A phenylalanine on a β-strand offers its ring to the binder at this site on a bacterial 2Fe-2S ferredoxin-type domain-containing protein. Around it lie small polar and hydrophobic side chains, with charged ones nearby. The binder is a nanobody. The structures are computed models, so every effect on binding is a prediction, not a measurement.

Target: MPIVTLMPSGRFIEVPSGTLLFDAACRAGLPVASSCSAEAVCGKCVMKIQSGMEKLSAPTEHEKRLLLRDKREASERISCMVRLYGDCTVSTSYW

Starting nanobody: QVQLVESGGGSVQAGGSLRLSCAASGVTSRIHIEGWFRQAPGKQREFVAAIIIRNGNTYYADSVKGRFTITRDNAKNTMYLQMDSLKPEDTAVYYCNAKVKVSHEDQEDYWGQGTQVTVSS

Modelled complex:
């Protein structure tokens, strides 16, 4: 089962393959910025992928548009639109 | 379960270097992540650096990027923090930390007793 590591807090959680990244972070007990409660419309649940980007689902066209609209970096993903299939490490400034 | 023993602290002039060590013993097979935290007088404990045991990936606080390097000798169960270009602002008690997997959703923290680092200008 994939392990998600949440930095800088150092929390980690083991979740089933295909789990939504947003849900993994919430289940680990960390706050995730969102005005839409993971409804995939606001683009506010952004996380930086520190490692394991290749273990994440490819961005949909919708995710790509939101990332481009908000001028996000290549290392950033919208966690409510991302499923994880292997170990990864993610971060936000407020963890 | 896990015991952590720090060493390597001391006093150094600004611009100098120190290397901290943290030896882990006990039931170490379930350690997922090890790291360094520091606490200056009157301030909250803050994150410095971490290393993920399974893959060796590292993460650093912005304030130490490019100056500090975390490494681990897996055969010795010992973690190191190489601290270069030290500044007076780096003065603190440095704690090593290990985060151990208890279950899929639960973890435990283990802490060393701390080692003082003092950087004089």
């Amino acid at each position: 089962m994939p392990i998600v590591t949440l930095m800088p807090s150092g929390r980690f959680i083991e979740v089933p393959s295909g789990t939504l990244l947003f849900d993994a972070a919430c289940r680990a007990g960390l706050p995730v910025a969102s005005s839409c409660s993971a409804e995939a419309v606001c683009g506010k649940c952004v996380m930086k992928i520190q490692s394991g980007m290749e273990k994440l689902s490819a961005p949909t066209e919708h995710e790509k548009r939101l990332l481009l609209r908000d001028k996000r970096e290549a290392s950033e993903r919208i966690s409510c639109m991302v499923r994880l299939y292997g170990d990864c490490t993610v971060s936000t400034s407020y963890w | 379960q896990v015991q952590l023993v720090e060493s390597g602290g001391g006093s150094v002039q600004a611009g100098g270097s120190l290397r901290l060590s943290c030896a882990a013993s006990g039931v170490t097979s379930r350690i997922h992540i090890e790291g360094w935290f520091r606490q200056a007088p009157g301030k909250q404990r803050e994150f410095v650096a971490a290393i993920i045991i399974r893959n060796g990936n590292t993460y650093y606080a912005d304030s130490v990027k490019g100056r500090f390097t975390i490494t681990r000798d897996n055969a010795k169960n010992t973690m190191y923090l190489q601290m270069d270009s030290l500044k007076p602002e780096d003065t603190a008690v440095y704690y090593c930390n290990a985060k151990v997997k208890v279950s899929h959703e639960d973890q435990e923290d283990y802490w060393g007793q701390g080692t003082q680092v003092t950087v004089s200008s």

Numbering runs sequentially along each chain, without an antibody scheme. The phenylalanine is target F12, approached by the nanobody's H32 and I33 in CDR1 and K101 and Q107 in CDR3. CDR2 reaches target I3, T5, M7, Q50, D87 and T89, while framework F47 rests against target M7 and P8. All substitutions are in the nanobody. Each design is compared with its parent, the best design so far, initially the starting sequence.

## I33V+Y59D

With I33V+Y59D, predicted binding is weaker. In CDR1, I33 packs against target M7 and F12, whereas the shorter valine only grazes the surface. In CDR2, Y59 lies against target M7 and Q50; aspartate keeps M7 and hydrogen-bonds to Q50. The new bond apparently cannot offset the combined changes.

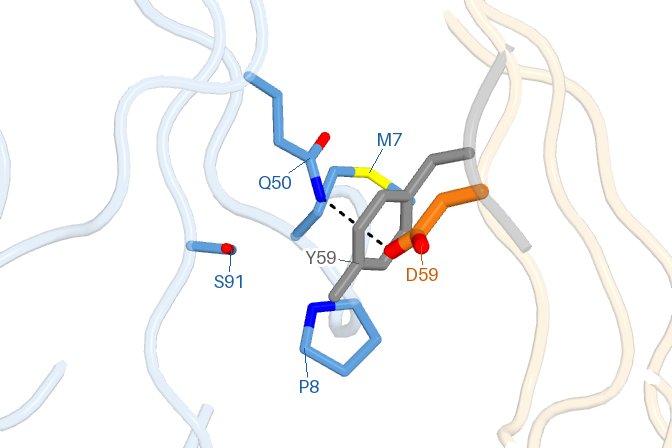
Y59D near target M7, P8 and Q50, with the old side chain gray, the new one orange and target residues blue. In every panel, a dashed line is a polar contact in that particular model; a bond that most other predictions lack is treated as absent in the text.

## I33V+K101R

I33V+K101R is expected to be a weaker binder. Arginine in CDR3 preserves the lysine's packing on target F12 and its salt bridge to E14. Valine again loosens contact with M7 and F12, making it the likelier cause, though it is not tested alone.

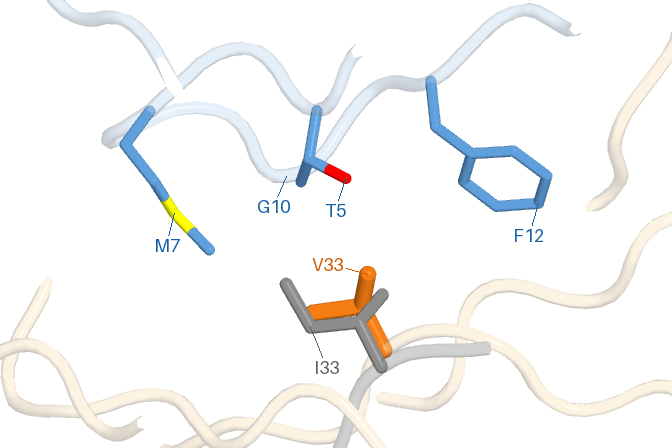
I33V beside target T5, M7, G10 and F12.

## I52P+N57Y

The CDR2 pair I52P+N57Y weakens predicted binding. I52 sits against target T5 and T89, and N57 brushes S51, but neither replacement holds a lasting contact. Nanobody R54 also leaves target I3. Proline may reshape the loop, although the tyrosine could share responsibility.

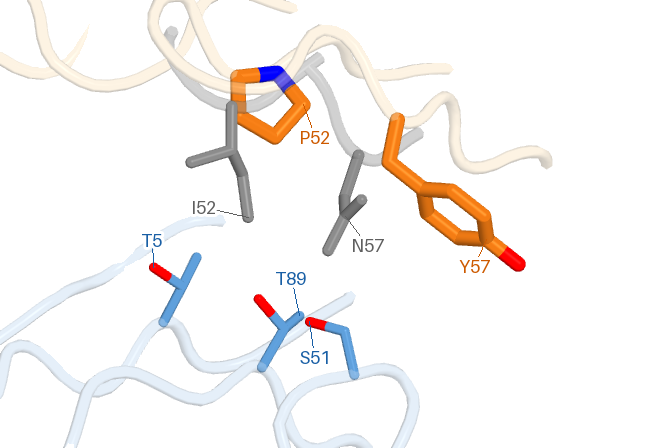
I52P and N57Y near target T5, S51 and T89.

## Y59K

Y59K alone gives weaker predicted binding. Lysine still lies against target M7 and Q50, and nanobody I33 gains contact with G10, so the contacts do not explain the loss. A flexible, charged chain may cover this surface less well than a ring.

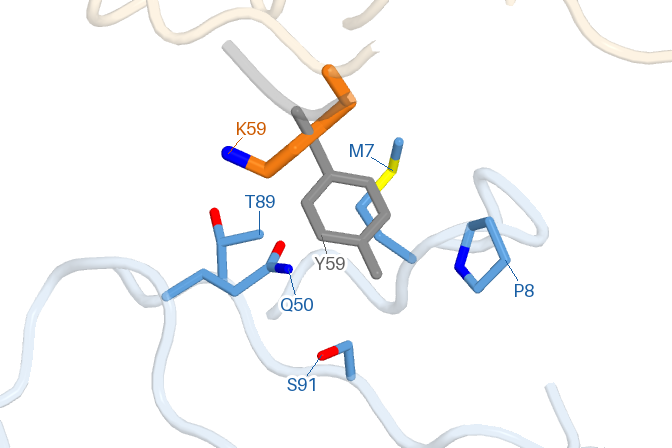
Y59K beside target M7, Q50 and T89.

## H32D+I52R

H32D+I52R is expected to be a much weaker binder. In the parent, H32 hydrogen-bonds to target T5 and packs against I3 and F12, while I52 covers T5 and T89. The variant cannot be placed reliably. Both substitutions bring charge to uncharged surface, and either could be costly.

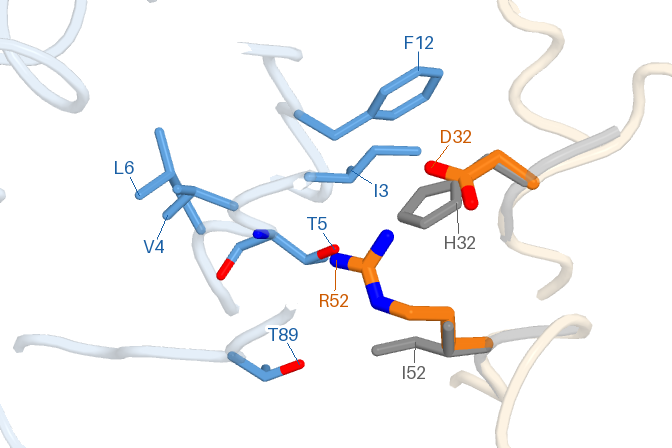
H32D and I52R, laid onto the parent's pose, near target I3, T5, F12 and T89.

## I52R+E105M

For I52R+E105M, predicted binding is far weaker, and the binding orientation is uncertain. Methionine cannot form the salt bridge that CDR3 E105 makes to target R27. Arginine at 52 is shared with the previous design, which suggests, without proving, that it fits poorly against target T5 and T89.

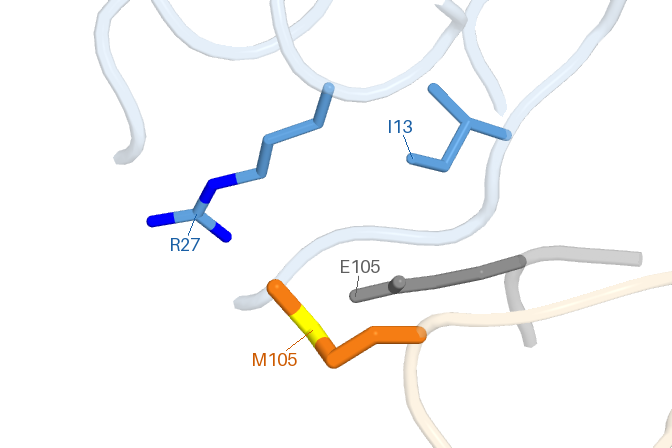
E105M near target I13 and R27.

## I33V+E105K

I33V+E105K is expected to bind more weakly. Lysine retains the glutamate's packing on target I13 but loses the bridge to R27, placing like charges near each other. Valine once more makes only glancing contacts, so both changes may contribute.

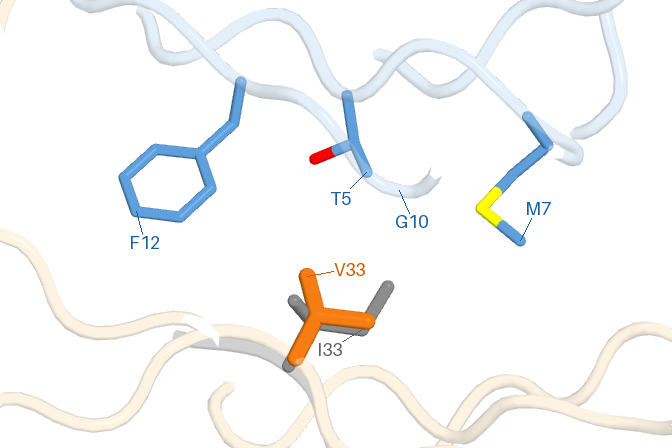
I33V among target T5, M7, G10 and F12.

## I52L

I52L is expected to be a stronger binder and becomes the parent. Leucine touches target T5 and T89 more lightly than isoleucine does. Nanobody I33 gains target G10 and K99 gains R11, while H32 and R54 lose I3. The different branching may let the loops settle differently, but the contacts offer no clear explanation.

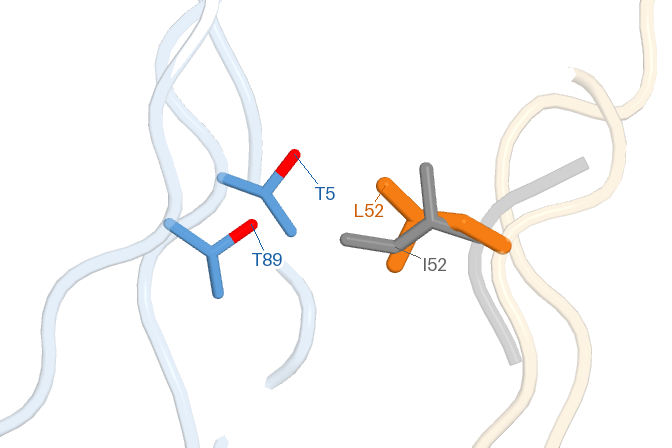
I52L beside target T5 and T89.

## L52Y

With L52Y, predicted binding is much weaker. Leucine's light contact with target T5 and T89 gives way to a model with no dependable placement. This single substitution suggests that the space beside the threonines cannot accommodate a large ring.

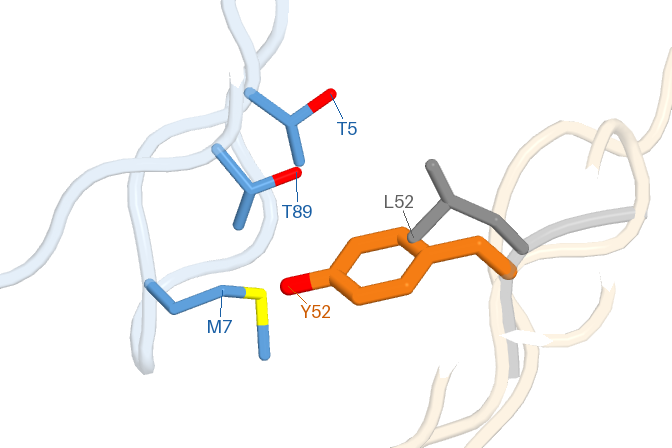
L52Y near target T5, M7 and T89.

## E105Y

Predicted binding is weaker for E105Y. Tyrosine packs against target I13, as glutamate does, but the salt bridge to R27 disappears. With nothing else substituted, this is the clearest sign that the negative charge is useful.

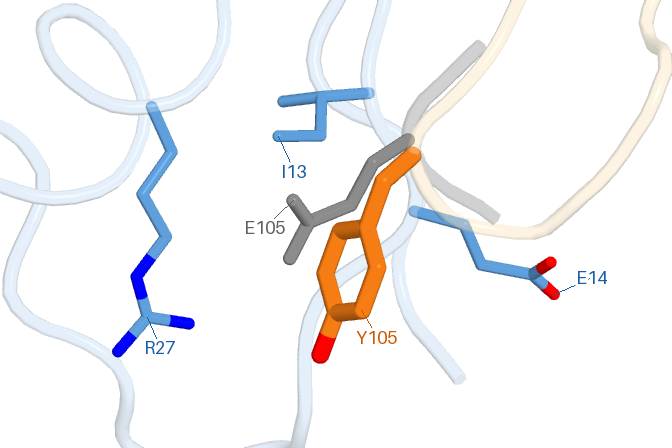
E105Y beside target I13, E14 and R27.

## H32Y+L52I

H32Y+L52I strengthens predicted binding and becomes the parent. Tyrosine keeps the histidine's hydrogen bond to target T5 and contact with F12, and adds packing on I3 and T5. The restored I52 rests on T5, nanobody I33 regains F12, and R54 regains I3.

This design differs from the start only by H32Y, so its advantage over the start belongs to tyrosine. The larger ring plausibly covers more of the strands while preserving the polar link.

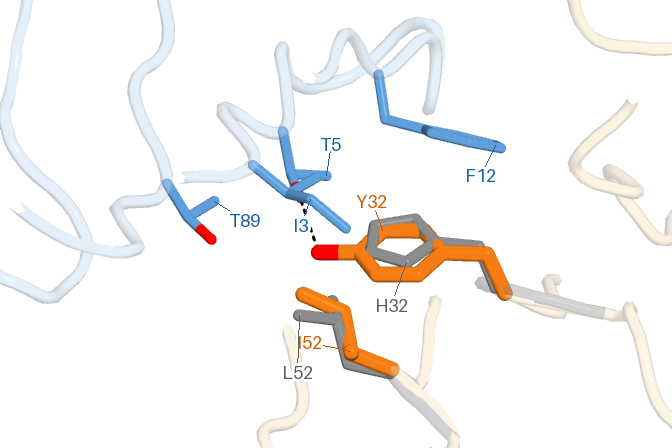
H32Y and L52I beside target I3, T5, F12 and T89.

## R54H+Y59A

R54H+Y59A is expected to be a weaker binder. In this parent, Y59 packs against target M7, Q50 and T89 and hydrogen-bonds to S51 and T89; alanine merely skims M7 and Q50. Histidine loses R54's contact with target I3 and its salt bridge to D87, and nanobody K99 slips off F12. The two CDR2 changes cannot be weighed separately.

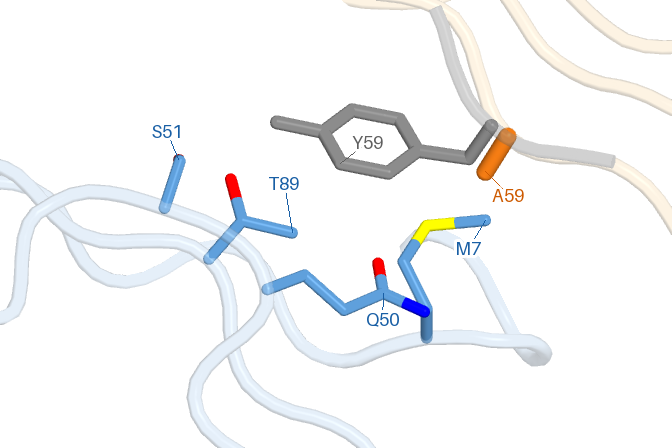
Y59A near target M7, Q50, S51 and T89.

## I33T+Y59N

Under I33T+Y59N, predicted binding is far weaker, with no trustworthy arrangement of the complex. Threonine puts a hydroxyl where isoleucine meets target F12. Asparagine removes the ring that spans target M7, Q50 and T89. Losing hydrophobic surface in both places may be the cause.

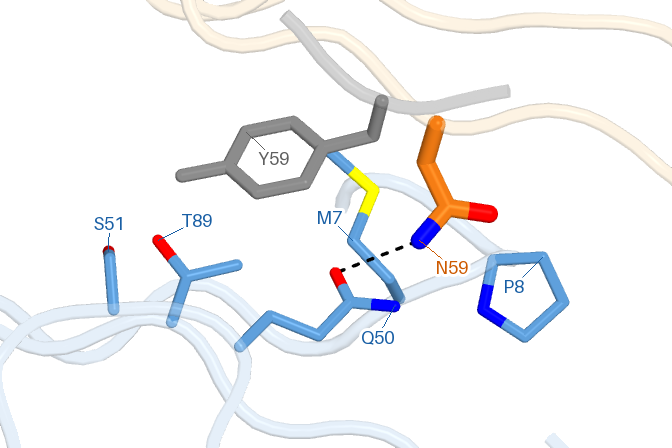
Y59N near target M7, Q50, S51 and T89.

## Y32M+Y59Q

Y32M+Y59Q is expected to be a much weaker binder. Methionine retains only target F12, glutamine only M7, and the hydrogen bonds of both tyrosines vanish. Nanobody R54 and K99 also lose packing. New contacts from I33, I52 and N57, including a hydrogen bond from N57 to target S51, apparently do not compensate.

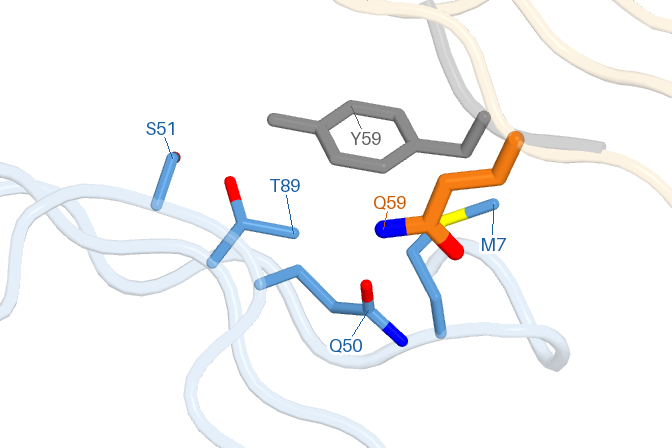
Y59Q beside target M7, Q50, S51 and T89.

## Y32R

Y32R makes predicted binding much weaker. Arginine reaches target F12 but gives up I3 and T5, including the hydrogen bond. Nanobody Q107 gains a bond to the G10 backbone, while K99 loses R11. Touching F12 seems insufficient at position 32, where histidine and tyrosine both also engage T5.

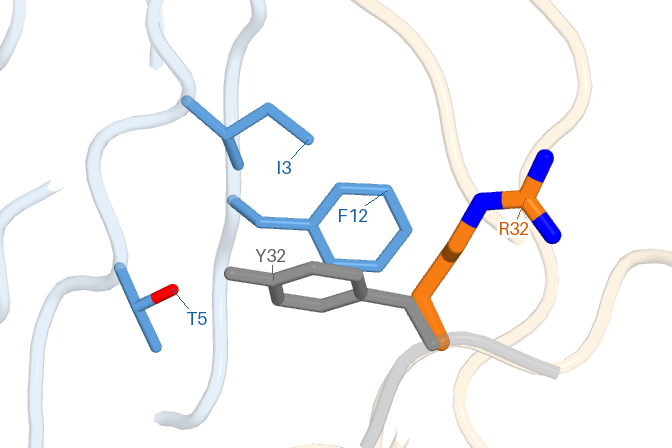
Y32R beside target I3, T5 and F12.

## K99G+V100Y

K99G+V100Y is expected to be a stronger binder and becomes the parent. In CDR3, K99 hydrogen-bonds to the target S9 backbone and packs along G10, R11 and F12. Glycine only grazes F12, as do both valine and tyrosine at 100. Nanobody Q107 gains a bond to the G10 backbone, and Y59 loses M7.

These contacts do not account for the gain. Removing a positive charge near target R11 or reshaping CDR3 might help, but neither substitution is tested alone.

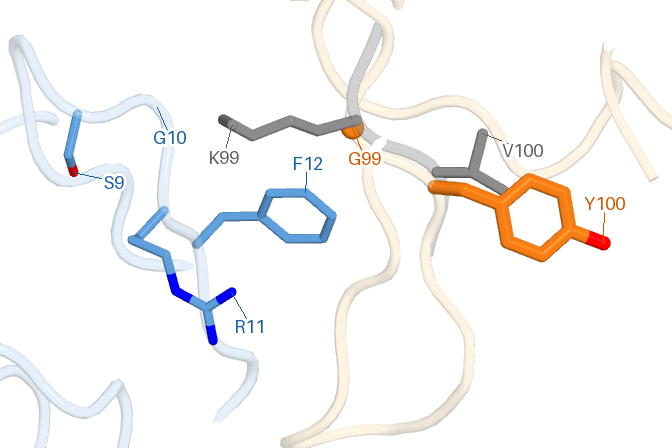
K99G and V100Y near target S9, G10, R11 and F12.

## Y32M+I52H

For Y32M+I52H, predicted binding is much weaker, and the model settles on no reliable pose. Methionine cannot reproduce the tyrosine's hydrogen bond to target T5, and histidine replaces the aliphatic side chain against that same threonine with a polar ring. Either change, or both, may be responsible.

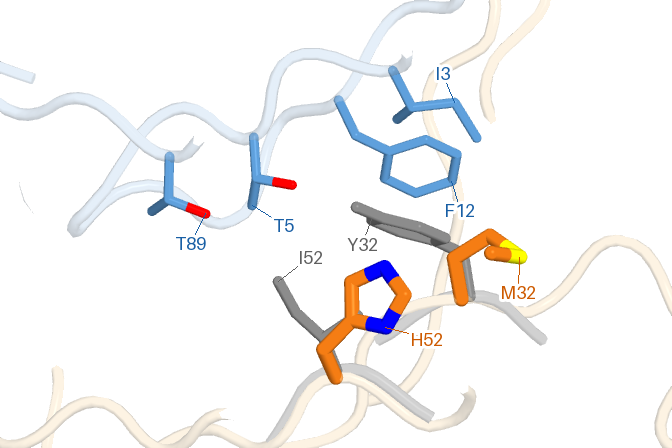
Y32M and I52H, laid onto the parent's pose, near target I3, T5, F12 and T89.

## What the site favors

The best design carries H32Y+K99G+V100Y. Its interface is modeled with confidence, and it is expected to be a much stronger binder than the starting nanobody.

Final sequence: QVQLVESGGGSVQAGGSLRLSCAASGVTSRIYIEGWFRQAPGKQREFVAAIIIRNGNTYYADSVKGRFTITRDNAKNTMYLQMDSLKPEDTAVYYCNAGYKVSHEDQEDYWGQGTQVTVSS

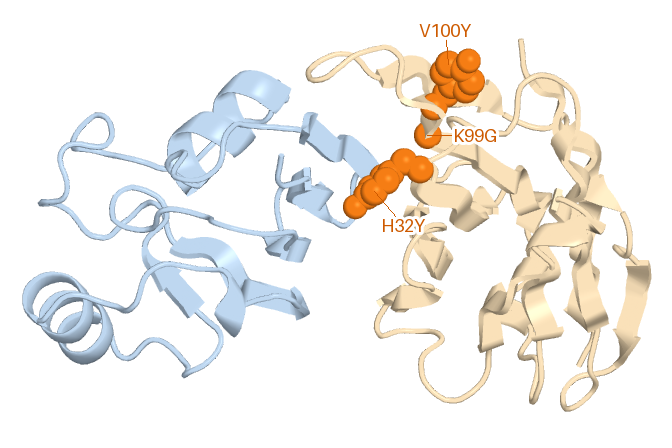
The final complex, with the target pale blue, the nanobody pale orange and side chains that differ from the start as orange spheres.

The predictions favor a tyrosine at nanobody position 32, covering target I3, T5 and F12 while hydrogen-bonding to T5. They also favor keeping Y59, which packs on target Q50 and T89 and bonds to S51 and T89. Between these rings, isoleucine at 33 meets F12, and position 52 suits a medium-sized aliphatic residue, isoleucine or leucine, near T5.

In CDR3, the predictions favor an acidic residue at 105 opposite target R27, and G99 with Y100 as a pair. The best design also keeps K101 bridged to target E14, H104 bonded to E14, Q107 bonded to the G10 and F12 backbone, and framework F47 against M7 and P8, although their individual worth is untested.

The changes most clearly disfavored are arginine at 32, tyrosine at 52, lysine at 59 and loss of the acid at 105. Shortening I33, putting proline, arginine or histidine at 52, and otherwise replacing either tyrosine at 32 or 59 also accompany weaker predicted binding, though only in combination with other substitutions.